Tuning a nanobody against a bacterial PepSY domain-containing protein

Target sequence: MARTLRTCAAALVTSAAIAFTALAEAKPSNKWRVEFDGGADSDGTIVLRITPQGGMPLDATIAITDGTGENSVAKAVVKALQEQLPEDGFHVERDDGEDVLIKKKRGSADFDLEVVSNTVKGVDIDLDRE

Starting nanobody sequence: QVQLQESGGGLVQAGGSLRLSCAASGTTSRIDKMGWYRQAPGKEREFVATITRGGKEYYADSVKGRFTISRDNAKNTVYLQMNSLKPEDTAVYYCAVSLGRSLWDLYWGQGTQVTVSS

Co-folded model of the target and the binder:
Amino acid sequence: MARTLRTCAAALVTSAAIAFTALAEAKPSNKWRVEFDGGADSDGTIVLRITPQGGMPLDATIAITDGTGENSVAKAVVKALQEQLPEDGFHVERDDGEDVLIKKKRGSADFDLEVVSNTVKGVDIDLDRE
Amino acid sequence: QVQLQESGGGLVQAGGSLRLSCAASGTTSRIDKMGWYRQAPGKEREFVATITRGGKEYYADSVKGRFTISRDNAKNTVYLQMNSLKPEDTAVYYCAVSLGRSLWDLYWGQGTQVTVSS
């Protein structure tokens, strides 16, 4: 949530103790960007979870081999997502070499995206809703 | 058309166990994922667990390690074994199924009440 919860001059009533949660919270979107930084310094797997709003989650598993460069990681992720996601619900493409775009198709629900696990050393993953 | 019949809900003391069942009938050949959602009073319906036809299991973090989902494909029935129950698990539990590979086009059961007393 981009809006700041700065309380103004009012008493410093700390209601903040409970509202910690949601910074990393998934919010559904029609499009997500997956940004990769770095190449693989190990064998490993990346697991991404796609959850349509009101729907059921699906884990996509991507195997990465040691020495895979940043652009090749993105390419492997695109291939795995195209194979594992329902084709009539999602369009997946590579953007700028090292980014992956995941877009819902017409008639599908907006979706949440999360990184369930990443065991590939050297590869950092950032998610951005678009 | 798919019909879903839940059973196994009830009242149980904290720390106890319950097993929910949901039998699907009707045009069941296209069912892929079967699962459970729950809704506590005043809260939104939340995901609990699903299982694919091939047996892959998904769990919400709040139930992982305590609940186990399973299915019997021959009976078109999904089960939820709920162990180490807490008062926070009190909710109406709904069975849901997906058709084909869709993740969002779901059929829903009528729900069964689970109440966990302290």
């Amino acid at each position: 949530m981009a809006r700041t919860l700065r309380t103004c001059a009012a008493a410093l009533v700390t209601s903040a103790a409970i509202a910690f949660t949601a910074l990393a919270e998934a919010k559904p979107s029609n499009k997500w960007r997956v940004e990769f930084d770095g190449g693989a310094d190990s064998d490993g797997t990346i697991v991404l979870r796609i959850t349509p709003q009101g729907g059921m989650p699906l884990d996509a598993t991507i195997a990465i081999t040691d020495g895979t460069g940043e652009n090749s990681v993105a390419k492997a992720v695109v291939k795995a997502l195209q194979e594992q996601l329902p084709e009539d619900g999602f369009h997946v493409e590579r953007d700028d070499g090292e980014d992956v775009l995941i877009k819902k198709k017409r008639g599908s629900a907006d979706f949440d995206l999360e990184v369930v696990s990443n065991t590939v050393k050297g590869v950092d993953i950032d998610l951005d809703r678009e | 058309q798919v019909q879903l019949q839940e059973s196994g809900g009830g009242l149980v003391q904290a720390g106890g166990s319950l097993r929910l069942s949901c039998a699907a009938s009707g045009t069941t050949s296209r069912i892929d994922k079967m699962g459970w959602y729950r809704q506590a009073p005043g809260k939104e319906r939340e995901f609990v667990a699903t299982i694919t036809r091939g047996g892959k299991e998904y769990y919400a973090d709040s139930v992982k390690g305590r609940f186990t989902i399973s299915r019997d494909n021959a009976k078109n029935t999904v089960y939820l074994q709920m162990n180490s129950l807490k008062p926070e698990d009190t909710a109406v539990y709904y069975c849901a199924v997906s058709l084909g590979r869709s993740l969002w086009d779901l059929y829903w059961g009528q729900g069964t009440q689970v109440t966990v007393s302290s």

The site on the target, a PepSY domain-containing protein, includes a loop from Pro52 to Pro57, the strand that continues through Leu58 and Asp59, and a second loop around Pro86, with Phe90 and Ser108 nearby. The nanobody meets the first loop and strand with CDR1, CDR2 and its framework, while CDR3 reaches across both loops. All structures and binding effects described here are computed, and none has been measured.

Numbering is sequential along each chain and follows no antibody convention. Target residues are labelled as such, and all others belong to the binder. Each step makes replacements in the parent, the best design up to that point.

The first step makes A96P and L103F in CDR3. With these in place, the target is predicted to be engaged far worse than by the parent. Ala96 only grazes target Met56, but Leu103 nestles against target Pro52, Leu58 and Pro86 and forms a main-chain hydrogen bond with target Met56. The variant has no reliable placement on the target. Phenylalanine may crowd the leucine's niche, or proline may distort the base of CDR3, and the two effects cannot be separated.

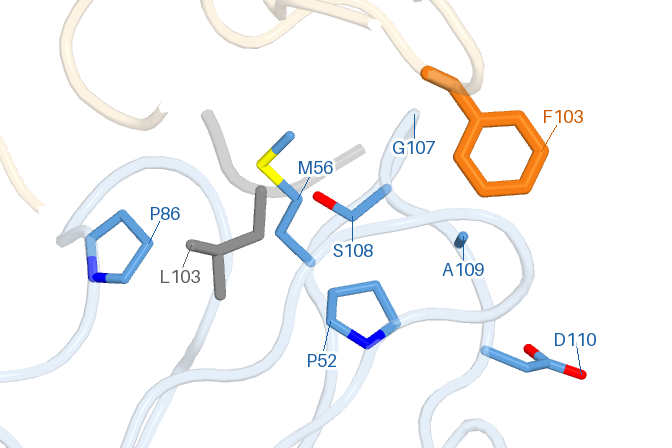
L103F laid onto the parent's pose near target Pro52, Met56 and Pro86, with the old side chain gray, the new one orange and target residues blue. In every panel, a dashed line is a polar contact in that particular model; a bond that most other predictions lack is treated as absent in the text.

Next comes L106P, also in CDR3, and the modelled binder plausibly binds far worse. Leu106 rests against target Gly55 and Met56, whereas the proline variant yields no dependable complex. Proline shortens the nonpolar side chain, removes a backbone NH and restricts the main chain, any of which could unsettle the loop.

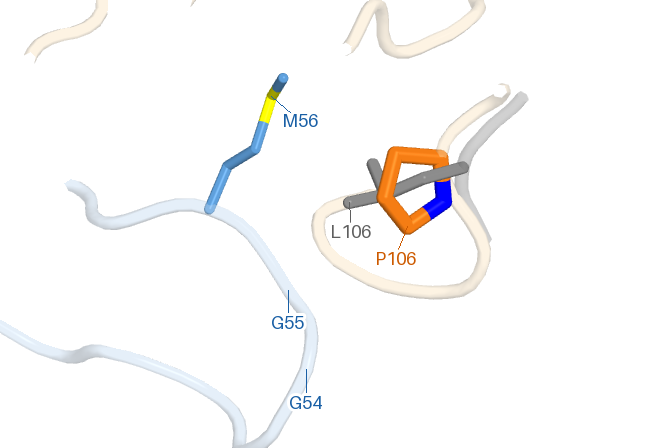
L106P beside target Gly54, Gly55 and Met56.

The CDR3 replacement S98A is predicted to give a better binder. Serine and alanine both just brush target Met56, so the contacts do not explain the gain, although dropping a hydroxyl near methionine may suit the nonpolar surroundings. Ala98 is carried forward.

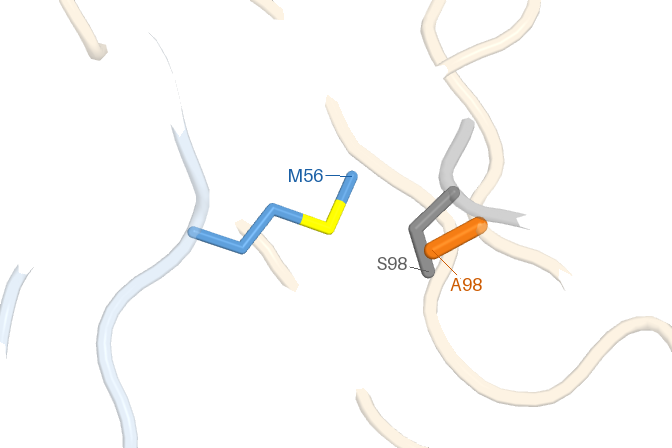
S98A beside target Met56.

Once K33H in CDR1 and R53S in CDR2 are made, the binder is expected to grip more tightly than the parent. His33 lies against target Met56 as the lysine did, and neither residue at 53 makes lasting contact. Arg101 even loses a hydrogen bond to the backbone of target Glu83. The pair reduces positive charge, but the contacts show no clear cause and neither replacement can take the credit alone. Both join the parent.

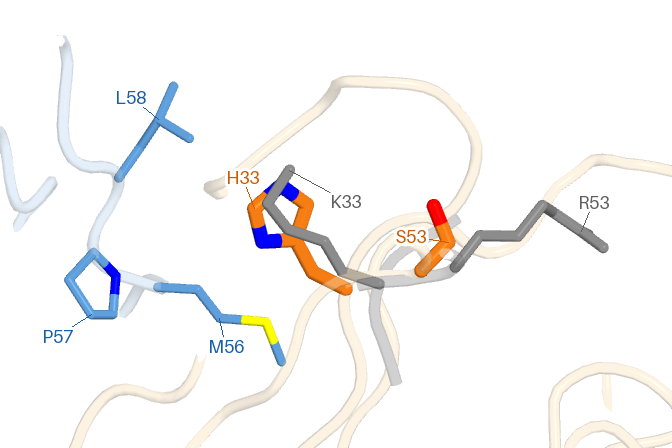
K33H and R53S, with target Met56, Pro57 and Leu58.

With L103Y and W104Q included, the binder is predicted to underperform the parent by a wide margin. These CDR3 neighbours form a nonpolar patch, with Leu103 in its niche and Trp104 spread over target Pro52, Pro86, Asp88, Gly89 and Ser108. The variant cannot be placed with confidence. Enlarging one side chain while making the other smaller and polar may spoil the fit at either position.

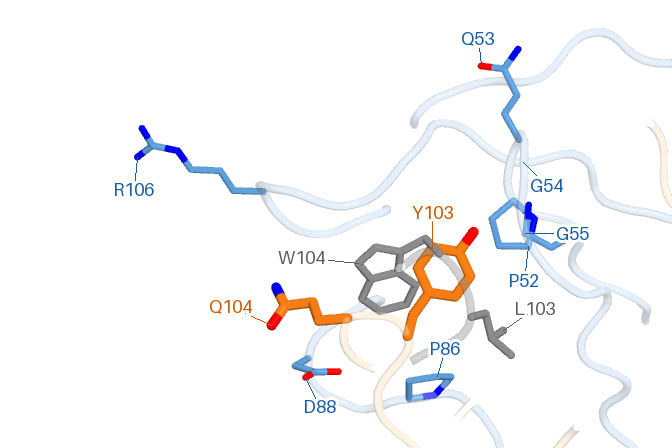
L103Y and W104Q near target Pro52, Gly55, Pro86 and Asp88.

When R101W accompanies L103Y, the computed engagement of the target is far worse than the parent's. Arg101, in CDR3, hydrogen bonds to the backbone of target Gln84 and Leu85 and leans on target Pro86. Tryptophan is poorly shaped to reproduce those bonds, and tyrosine again puts a ring in the leucine's place. No trustworthy complex emerges to show which matters more.

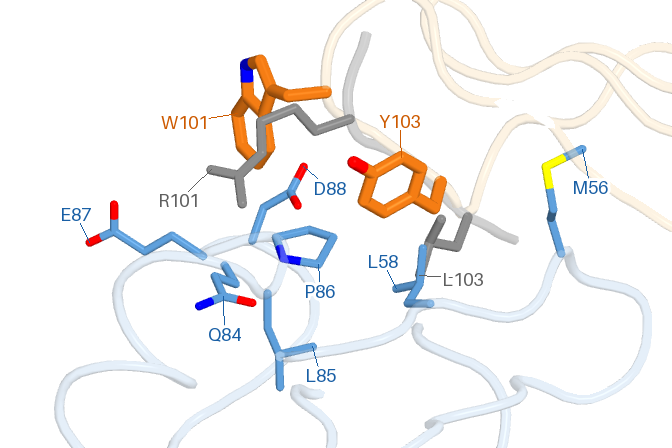
L103Y and R101W, with target Met56, Leu58 and Gln84 through Asp88.

The following step pairs G35M in CDR1 with R101G, and in the prediction the binder plausibly binds far worse. Gly35 sits just within reach of target Met56, where a long side chain might not fit. Glycine at 101 removes the side chain that reaches the target's second loop. The variant's position is uncertain, so both explanations remain inferences.

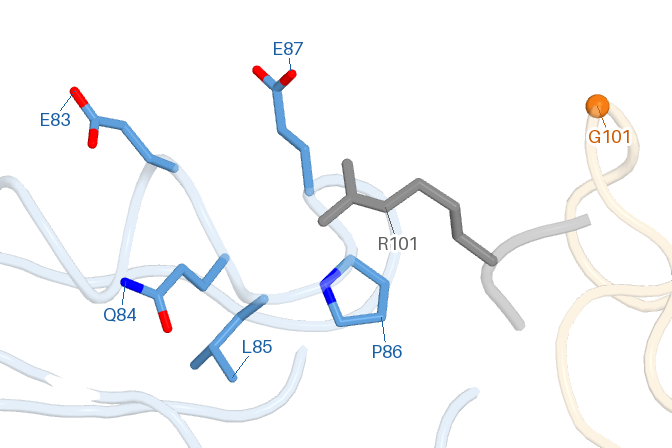
R101G laid onto the parent's pose beside target Glu83 through Glu87.

R101W on its own is probably a far worse binder, by the same computation. Tryptophan only skims target Pro86 and Asp88, and the arginine's backbone hydrogen bonds disappear. Trp104 also loses its contacts with those two target residues, and Lys64 comes close to the like charge of target Arg49. This single replacement suggests that the flexible, hydrogen-donating arginine helps seat the whole loop, a role that bulk alone cannot fill.

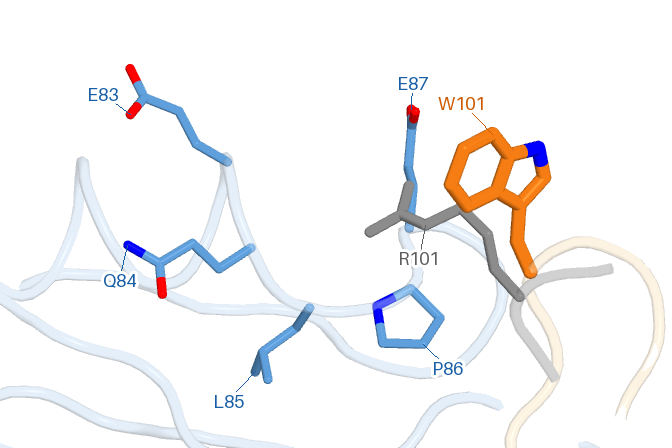
R101W beside target Glu83 through Glu87.

Once W104N is made, the predicted grip is looser than the parent's. Asparagine keeps the contact with target Pro52 but gives up target Pro86, Asp88, Gly89 and Ser108. A small amide apparently cannot replace the broad indole surface that spans these loops.

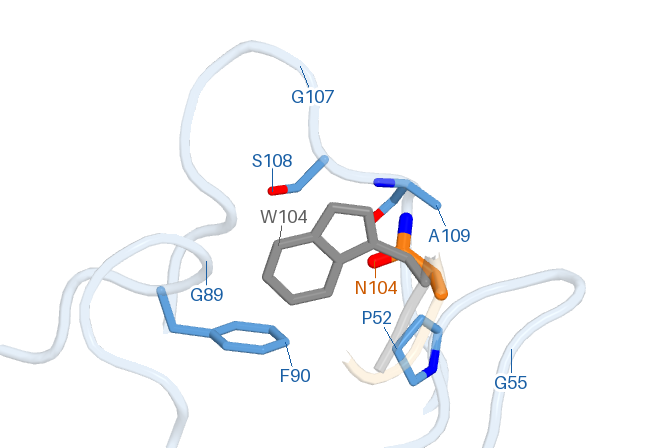
W104N among target Pro52, Gly89, Phe90 and Ser108.

With R101Y and L106V together, the binder is expected to underperform the parent badly. Tyrosine removes the guanidinium group that bonds to the target backbone, and valine has less reach than leucine toward target Gly55 and Met56. The complex is too uncertain to assign new contacts. The result agrees with earlier losses at both positions without isolating either.

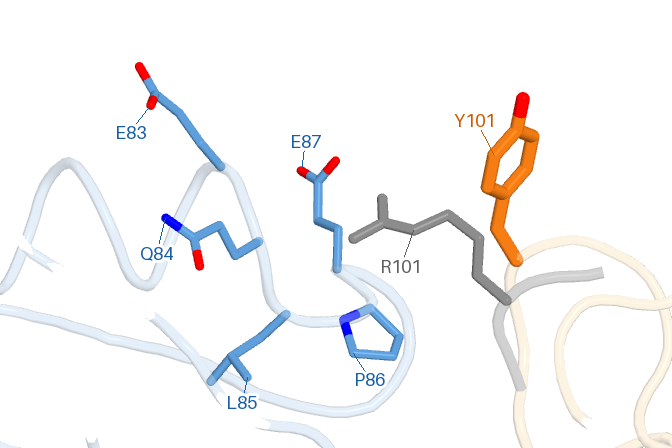
R101Y laid onto the parent's pose beside target Glu83 through Glu87.

With D32E in CDR1 and Y58V in CDR2, the target is predicted to be engaged better than by the parent. Position 32 stays clear of the target. Val58 keeps the tyrosine's contacts with target Arg49, Pro57 and Asp59, but loses target Leu58 and the hydrogen bond to the backbone of target Asp59. Lys56 trades its salt bridge with target Asp59 for a hydrogen bond to target Gln84, while His33 eases away from target Met56 and Trp104 from target Asp88. The smaller valine may let CDR2 settle differently, though its share of the gain is unknown. Both replacements are kept.

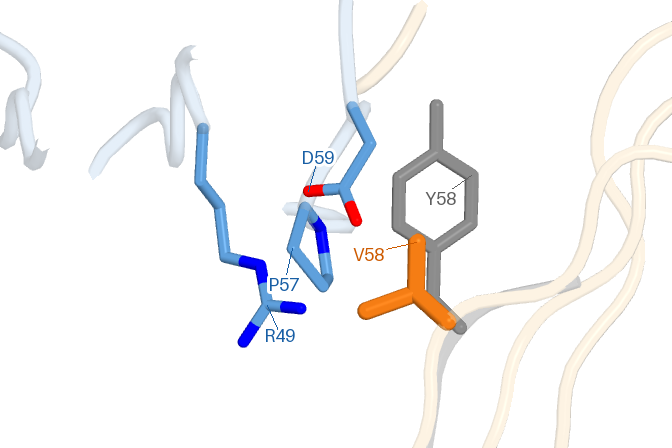
Y58V, with the old binder laid onto the new pose, beside target Arg49, Pro57 and Asp59.

Given G35E and V97M, the modelled binder plausibly binds far worse. Gly35 in CDR1 and Val97 in CDR3 both lie at the edge of target Met56, and the variant finds no convincing position. Both new side chains are longer, and glutamate brings charge toward a nonpolar residue. Crowding is a reasonable guess, and would also fit the earlier methionine at 35.

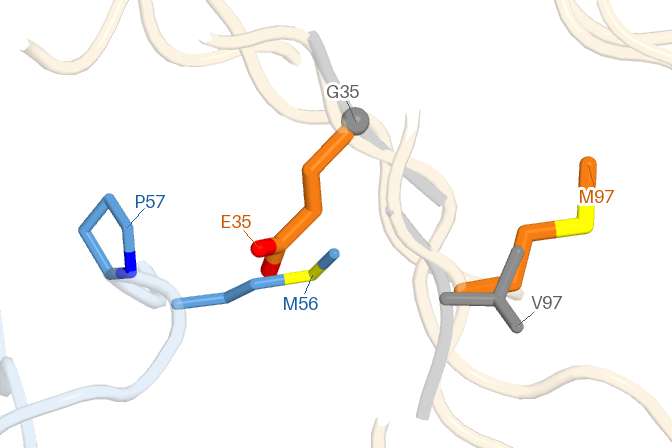
G35E and V97M laid onto the parent's pose near target Met56 and Pro57.

H33I in CDR1 is predicted to make a far worse binder. Isoleucine presses against target Met56 and Leu58, which histidine only grazes. Thr50 gains a hydrogen bond to the backbone of target Pro57, Val58 reaches target Leu58, and Trp104 reaches target Ala109. However, Lys56 loses its bond to target Gln84, Arg101 leaves target Pro86, and Leu103 leaves target Pro52. Closer packing at one spot seems to shift the binder away from more valuable contacts.

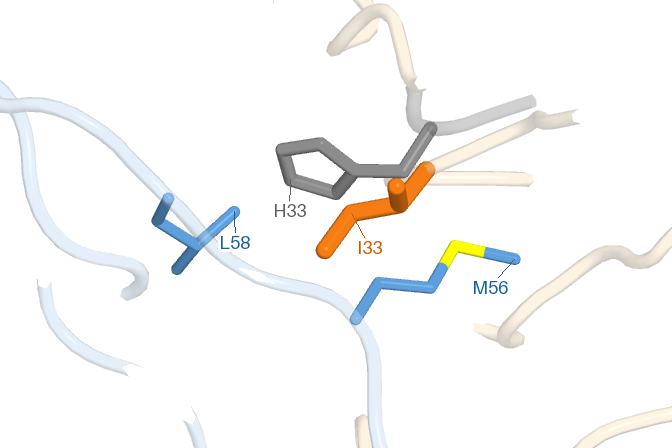
H33I beside target Met56 and Leu58.

Once E32K and V58Y are made, the binder is expected to grip far more loosely than the parent. Lys32 has no lasting contact. Tyrosine recovers target Leu58 and its bond to the backbone of target Asp59 but leaves target Arg49, and His33 returns to target Met56. Meanwhile Lys56 loses target Gln84 and Arg101 loses target Pro86, as with H33I. Since earlier parents carried Tyr58, the charge reversal at 32 may well share responsibility.

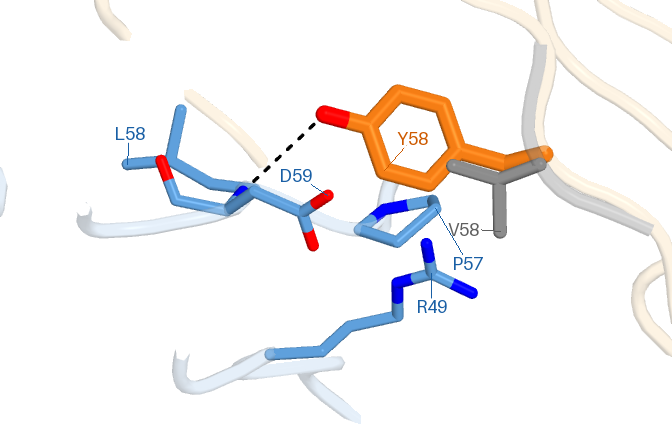
V58Y, with the old binder laid onto the new pose, beside target Arg49, Pro57, Leu58 and Asp59.

With R30S in CDR1 and Y59Q in CDR2, the binder is predicted to outbind the parent. Position 30 makes no steady contact, and glutamine, like tyrosine, only brushes target Arg49. Lys56 gains a hydrogen bond to target Thr61, so the benefit may be indirect. Both replacements pass into the parent.

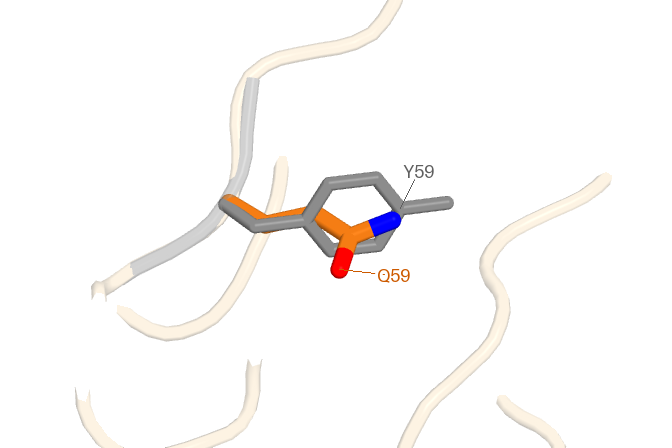
Y59Q, with no target residue close enough to be drawn.

With H33K and W104F in place, the target is engaged far worse than by the parent, according to the prediction. Lys33 lies against target Met56 and bonds to the backbone of target Pro57. Phenylalanine keeps target Pro52, Phe90 and Ser108 and adds target Ala109, but misses target Pro86 and Gly89. Lys56 also loses its bonds to target Thr61 and Gln84. Either replacement could be responsible for weakening the hold on that side of the site.

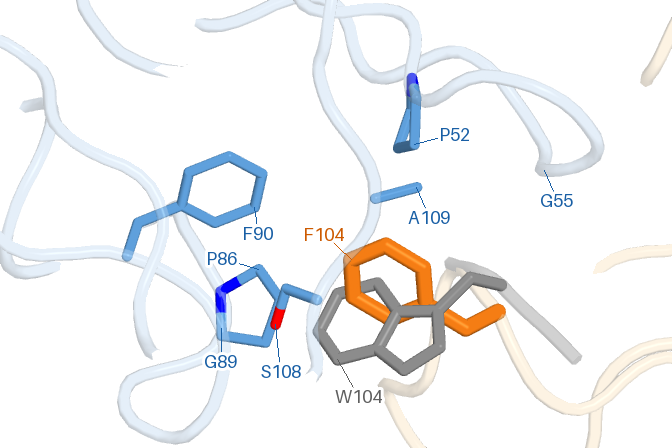
W104F among target Pro52, Pro86, Gly89, Phe90, Ser108 and Ala109.

The best design carries R30S, D32E, K33H, R53S, Y58V, Y59Q and S98A. It is predicted to bind far better than the starting nanobody, with a confidently modelled interface.

Final nanobody sequence: QVQLQESGGGLVQAGGSLRLSCAASGTTSSIEHMGWYRQAPGKEREFVATITSGGKEVQADSVKGRFTISRDNAKNTVYLQMNSLKPEDTAVYYCAVALGRSLWDLYWGQGTQVTVSS

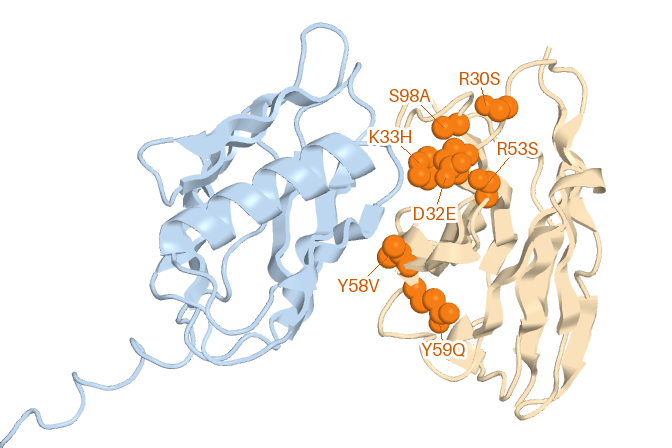
The final complex, with the target pale blue, the binder pale orange and side chains that differ from the start as orange spheres.

For this target, the predictions favor keeping the contact residues of CDR3. Position 101 suits arginine, which in the final design lies against target Pro86 and forms a salt bridge with target Glu87. Position 104 suits the broad ring of tryptophan, spanning target Pro52, Pro86, Gly89, Phe90 and Ser108. Leucine suits 106, against target Gly55 and Met56, and also 103, although replacements there were never made alone.

Outside CDR3, Tyr37, Phe47 and Thr50 hold target Gly55 through Pro57 and were not varied. The favored arrangement has a compact valine at 58 and lets Lys56 hydrogen bond to target Asp59, Thr61 and Gln84. Alanine at 98 and a lightly touching histidine at 33 fit beside target Met56. Three of the favorable replacements remove a lysine or arginine, which hints at a preference for less positive charge around the edge, though each came with a partner.

The predictions argue against proline at 106, isoleucine at 33, a small polar residue at 104 and loss of Arg101. Less certainly, they discourage proline at 96, aromatic rings at 103 and long side chains at 35. Above all, they disfavor gaining a local contact at the cost of the binder's hold on target Gln84 and Pro86.